# Reshaping a minibinder against ribosomal protein uL18c

The target was the large ribosomal subunit protein uL18c from Florideophyceae.

Target sequence: MKKKIKVTIERPRLYVFKSNKHIYAQIIDDINCKILLSSSSISKELKNQIKSGANCQTAHIVGQNIAIKSKKHGINQIVFDRGQRPYHGRVQAVADAARQEGLIF

Starting binder sequence: GMSMGEKERKRRLQKILNILDREAEKVFYKIEEAIADPGADDLNRLYARQFRILAAMIIEAQRLYNQ

Structure prediction before any mutation:
């Protein structure tokens, strides 16, 4: 089993996590130990797009937003990190949306 | 079926997750402000706090849903 995630400065980690109420996505530079960008279902820029609670539609919107922000900052390639959560539902929706917006992973 | 002891354990785990959820919200907003204005706060301290909250959430959620 492989446990290492191969990140570089040019390919940071897209970390996705959820709680009972919210979905969060962050671009993390593990080389410099920084969170470069973030988006979530509580981000102010998404208030008029998010009408329902944490669901797959909300996850899709969050995935779109983090991908758009990433590309504006010159980040086109990432390593996807879902943590220990099953890869389906909301987490998959974030990843699908990010790919549709042009992130490569 | 779930026993009385197991129902109480799940209620306590859910309360802990709700508290962690509120703390994650607070830290998230502070990080958003600090990213927009890098001179305002110690981003490294905020990142470390958020990471600890997220790690705690993952652990507690696994206990709730895997047992």
């Amino acid at each position: 089993m492989k446990k290492k995630i191969k990140v570089t400065i040019e390919r940071p980690r897209l970390y996705v996590f959820k709680s009972n109420k919210h979905i969060y996505a962050q671009i993390i530079d593990d080389i410099n130990c920084k969170i470069l960008l973030s988006s979530s279902s509580i981000s102010k820029e998404l208030k008029n797009q998010i009408k329902s609670g944490a669901n797959c539609q909300t996850a899709h919107i969050v995935g779109q937003n983090i991908a758009i922000k990433s590309k504006k900052h010159g980040i086109n390639q990432i390593v996807f990190d879902r943590g220990q959560r099953p890869y389906h539902g909301r987490v998959q929706a974030v990843a699908d949306a990010a790919r549709q917006e042009g992130l490569i992973f | 079926g779930m026993s009385m002891g197991e129902k109480e354990r799940k209620r306590r785990l859910q309360k802990i997750l709700n508290i962690l959820d509120r703390e994650a919200e607070k830290v998230f907003y502070k990080i958003e402000e600090a990213i927009a204005d890098p001179g305002a706060d110690d981003l490294n301290r905020l990142y470390a706090r958020q990471f600890r909250i997220l790690a705690a959430m993952i652990i507690e959620a696994q206990r709730l849903y895997n047992q």

Every structure and binding outcome here was predicted, and none was measured.

## The contacts around target F17 and I42

Round 1 combined Y29R/L54M, and with both included, the binder was predicted to track the parent sequence (the best design so far) closely. On helix 1, R29 still touched target I42 but lost the tyrosine's hydrogen bond to its backbone. On helix 2, M54 kept target F17 and let go of Y15. Neither mutation was retained.

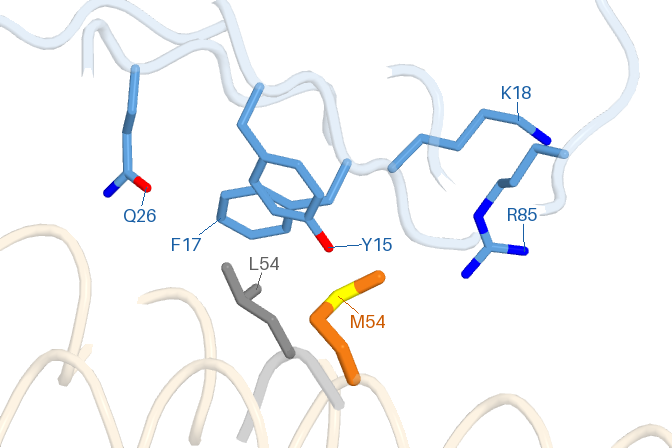
L54M is shown with the old side chain in gray, the new in orange, and target Y15, F17, K18, Q26 and R85 in blue. Dashes in these pictures mark polar contacts in a single prediction; the text counts only contacts that most of the models share.

In round 2, once the binder acquired L17F/F28E on helix 1, the modelled complex was less stable. L17 had only grazed target N20, whereas F28 had rested against target Y24, S38, S39, S40 and I42. The variant could not be placed reliably and was dropped. A carboxylate probably replaces that ring poorly, although the mutations were not separated.

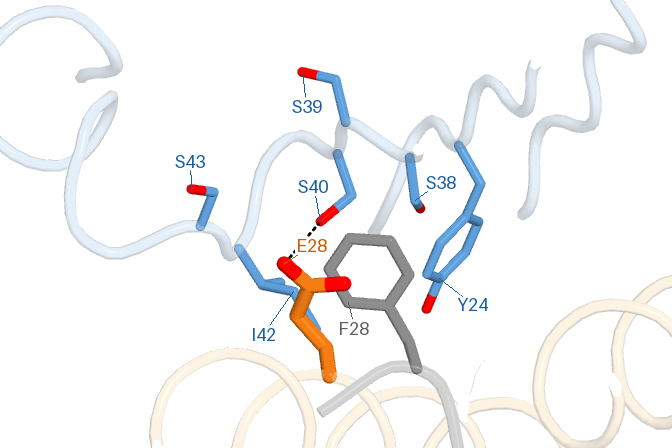
F28E is shown among target Y24, S38, S39, S40, I42 and S43.

## The start of helix 2 and the target's aromatic patch

Round 3 introduced D41E, and the binder was predicted to bind as before. Neither acid made a lasting target contact from this helix 2 position, and a new contact between binder Q50 and target F17 brought no evident benefit. D41 stayed.

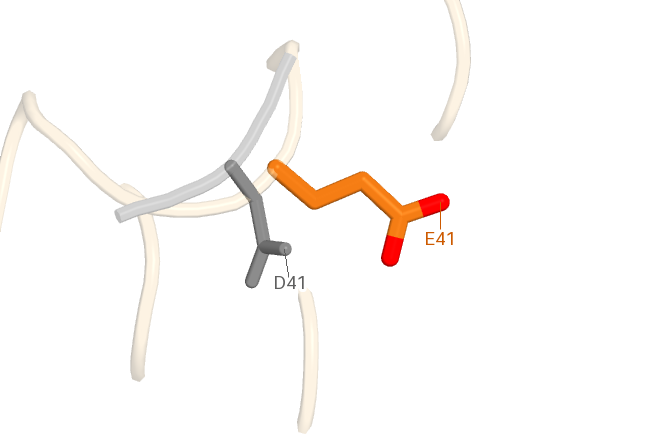
D41E is shown with no target residue near enough to draw.

For round 4, A24Y/E25Q, the prediction was that binding remained about the same. Binder A24 had just brushed target Y24, while the new tyrosine lay against both that ring and target F17. Next along helix 1, Q25 kept target I42 but lost target H22, hydrogen bond included. A gain may have offset a loss, and the pair was set aside.

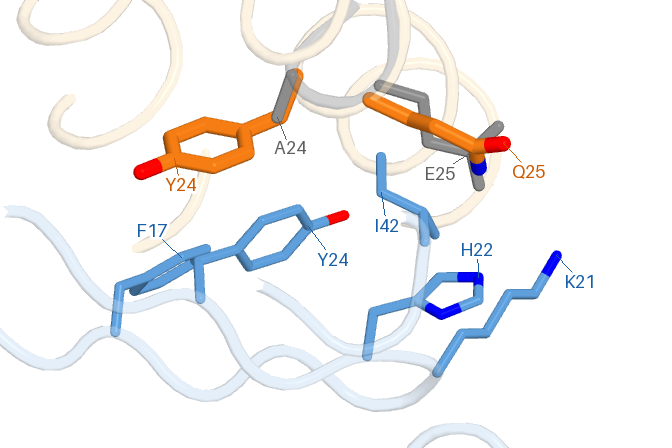
A24Y/E25Q is shown with target F17, K21, H22, Y24 and I42.

With R45K included in round 5, the binder was expected to match the parent sequence. Neither basic side chain on helix 2 engaged the target steadily, and the mutation was not adopted in this round.

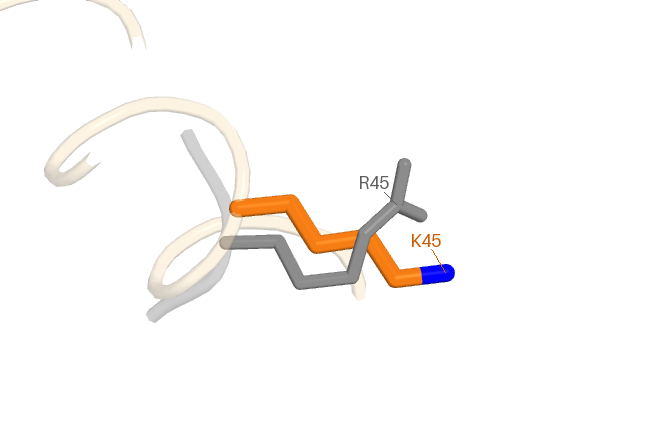
R45K is shown without any target residue in range.

In round 6 the binder acquired A24M/R45K/I59E, and the computed complex became more stable. M24 reached target F17 and Y24, and binder Q50 also met target F17, while positions 45 and 59 had no steady contacts before or after. Methionine's flexible, nonpolar chain suits aromatic faces, making it a plausible but unproven contributor. All three mutations entered the parent sequence.

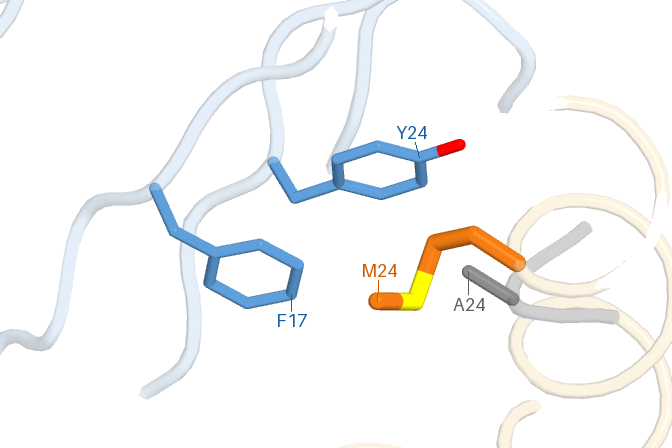
A24M is shown beside target F17 and Y24.

Round 7 brought M24L/E59I, and the binder was predicted to bind about as readily as before. Leucine covered the same target rings as methionine, position 59 stayed out of contact, and binder Y47 gained a hydrogen bond to target R13. Either nonpolar side chain seemed acceptable at position 24. M24 and E59 remained.

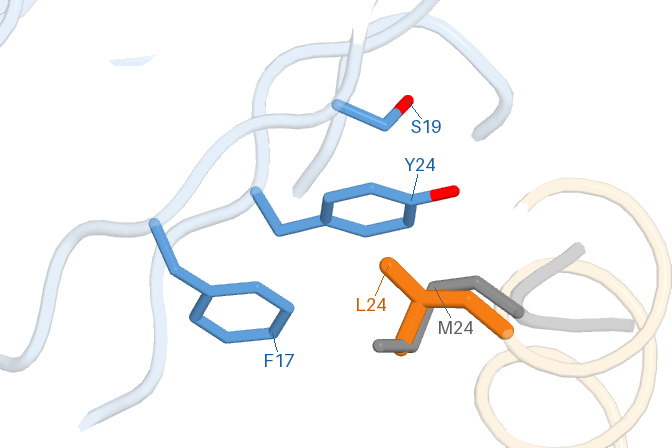
M24L is shown with target F17, S19 and Y24.

## Nonpolar side chains along the target's strands

For round 8, Q14H/L17N/I35M on helix 1, the prediction was weaker binding. H14 lost a marginal contact with target N20, while N17 kept one. Binder M35 added target L36 to the isoleucine's partners, target I35 and L37, and binder E32 gained a hydrogen bond to target S43. These contacts did not explain the decline, and the variant was discarded.

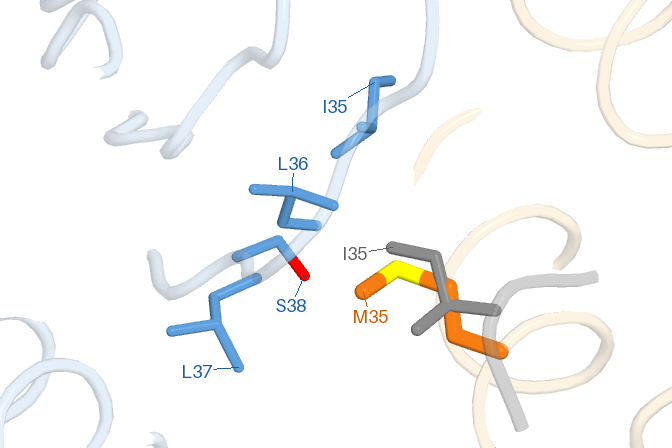
Binder I35M is shown against target I35, L36, L37 and S38.

With L54V included in round 9, the binder was predicted to outbind the parent sequence. The shorter side chain kept target F17 and released Y15, while binder F28 gained target S43. Methionine had also released Y15, without benefit in round 1, so that loss alone was an unlikely cause. Valine's compactness perhaps let the helices settle better. V54 was carried forward.

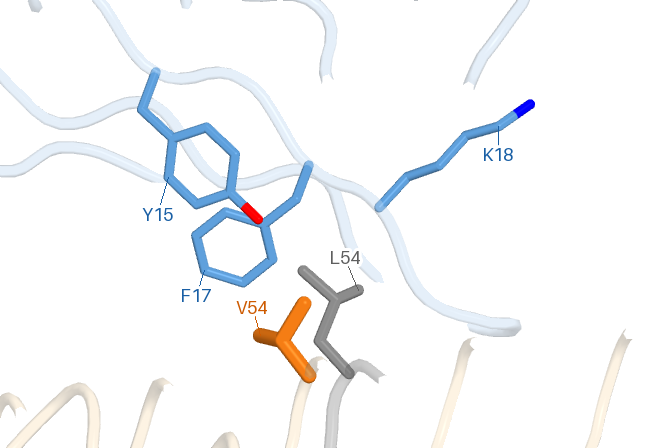
L54V is shown near target Y15, F17 and K18.

When the binder acquired L17F/Y29T/I35V in round 10, the modelled complex was far less stable. F17, like leucine, only skimmed target N20. Binder Y29 had touched target I42 and K44 and hydrogen-bonded to the I42 backbone, but T29 scarcely reached I42. Binder V35 traded target L36 and L37 for target I35, and binder F28's contacts rearranged. Shrinking two interface residues together may have loosened helix 1. None of the mutations was kept.

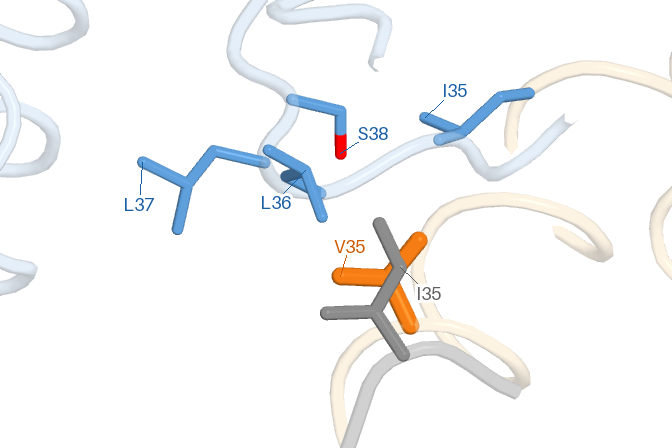
Binder I35V is shown facing target I35, L36, L37 and S38.

## Along helix 2

Round 11 added D42E/I58S, and the binder was predicted to bind far more readily. Position 42 had no steady contact either way, and position 58 merely swapped a faint contact with target Q84 for one with F17. The whole binder shifted, however: its D41 formed a salt bridge with target K34, and its N44 met K34 and hydrogen-bonded to the backbone of target I35.

These gains apparently outweighed the loss of binder D21's hydrogen bonds to the target backbone at N20 and K21, and of binder Y47's contact with target I28. Neither mutation could be credited alone, and both joined the parent sequence.

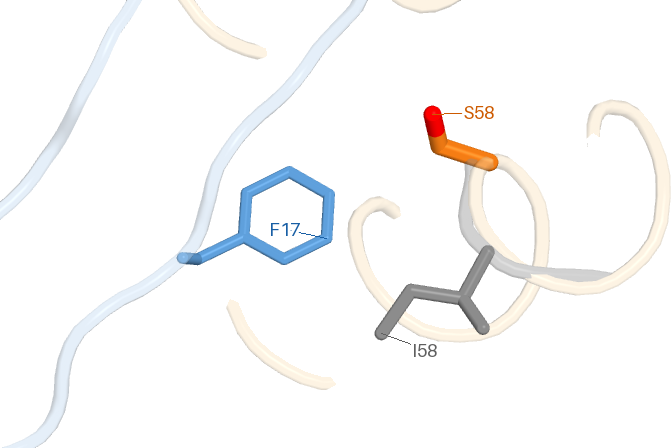
I58S is shown near target F17, with the old binder laid onto the new pose.

## Helix 1 and the target's loops

For round 12, D21W, the prediction was far weaker binding. Binder D21 had hydrogen-bonded to target S19 and leaned on K21, whereas the variant found no dependable binding position. A bulky indole probably could not stand in for a small hydrogen-bond acceptor at this loop. D21 stayed.

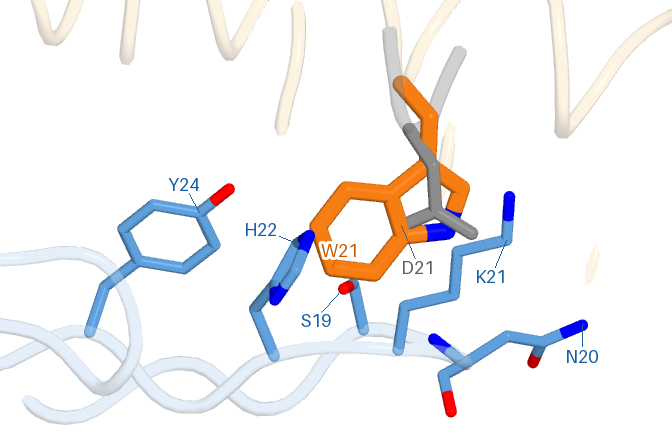
D21W is shown by target S19, N20, K21, H22 and Y24, with the variant laid onto the earlier pose.

With F28D/A55V/E59D included in round 13, the binder was expected to fall far short of the parent sequence. F28 had contacted target Y24, S39, S40, I42 and S43, while A55 and E59 on helix 2 had come to touch target F17. No trustworthy pose emerged, and the variant was dropped. As in round 2, an acid replacing F28 was a likely cause, though again not isolated.

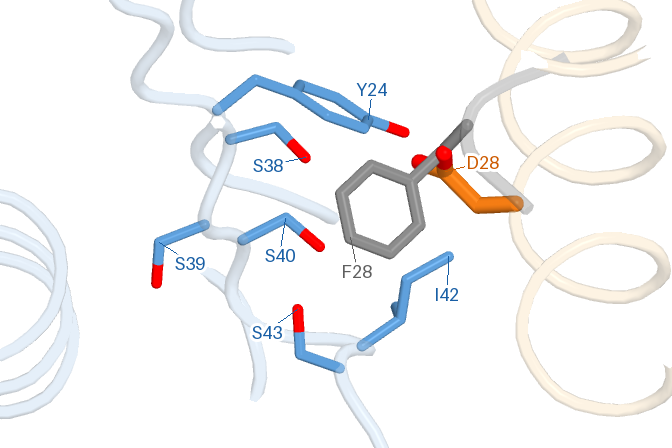
F28D is shown amid target Y24, S38, S39, S40, I42 and S43.

Round 14 introduced Y29F, and the binder was predicted to bind as before. The ring stayed on target I42 without the backbone hydrogen bond, while binder D21 touched target N20 and regained its bond to the K21 backbone. The hydroxyl thus appeared dispensable, although Y29 was retained.

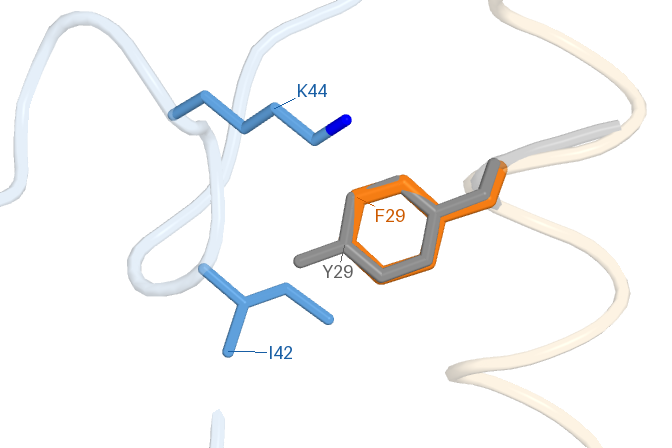
Y29F is shown next to target I42 and K44.

For round 15, D21T/R52K, the prediction was much weaker binding. In a different pose, T21 touched target F17 and S19 but lacked aspartate's hydrogen bond. On helix 2, R52 had sat near the like charge of target R13, and K52 had no steady partner. Easing that repulsion should help, so suspicion fell on losing D21, consistent with round 12. The pair was rejected.

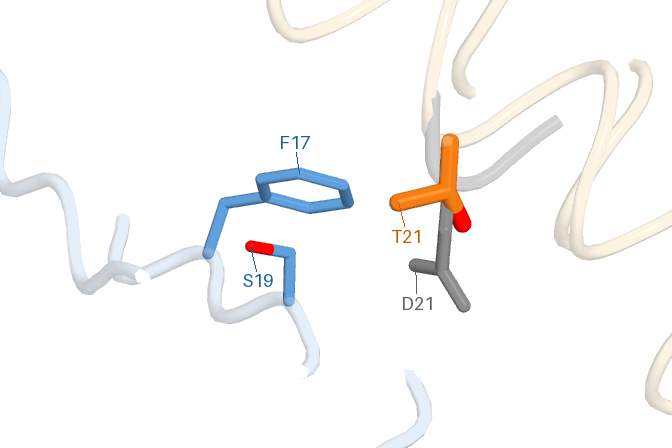
D21T is shown with target F17 and S19, the old binder overlaid on the new pose.

## Helix 2 opposite target K34 and F17

When the binder acquired N44S/A55R in round 16, the computed complex was far less stable. S44 lost asparagine's contact with target K34 and its hydrogen bond to the target I35 backbone, while R55 lost alanine's contact with target F17. Serine may have been too short, arginine too bulky, or both. The parent sequence stood.

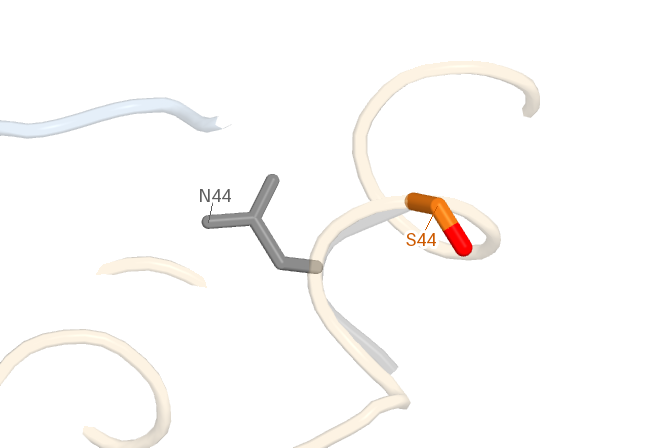
N44S is shown with the old binder laid onto the new pose and no target residue close enough to draw.

## The whole interface

The best design came from round 11, carried A24M/D42E/R45K/L54V/I58S/I59E, and was predicted to bind far better than the starting binder.

Final sequence: GMSMGEKERKRRLQKILNILDREMEKVFYKIEEAIADPGADELNKLYARQFRIVAAMSEEAQRLYNQ

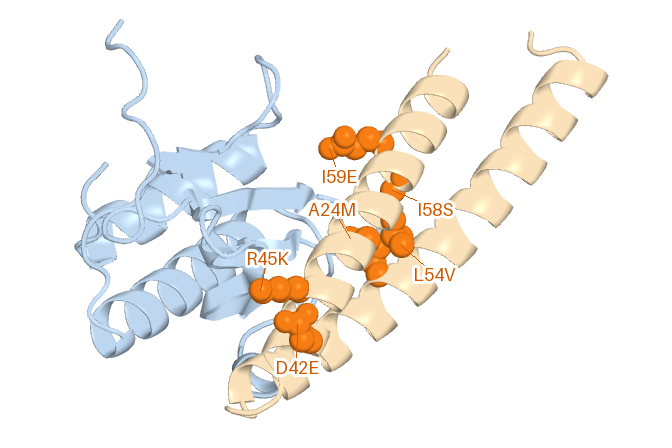
The final complex is shown with the target pale blue, the binder pale orange and the mutated side chains as orange spheres.

On helix 1, the predictions favored aspartate at 21 to hydrogen-bond with target S19, methionine or leucine at 24 against target F17 and Y24, and phenylalanine at 28 between target Y24 and I42. Tyrosine or phenylalanine served at 29. The best design also kept E25 and E32 bonded to target H22 and S38, and isoleucine at 35 against the target's nonpolar I35–L37 stretch.

On helix 2, they favored valine at 54 and a pose that placed D41 and N44 by target K34, F51 against target Y15, Y24 and Q26, and the small A55 on target F17. They argued against tryptophan at 21 and, from combined mutations only, against threonine at 21, acids at 28, shrinking 29 and 35 together, and shortening 44 while enlarging 55.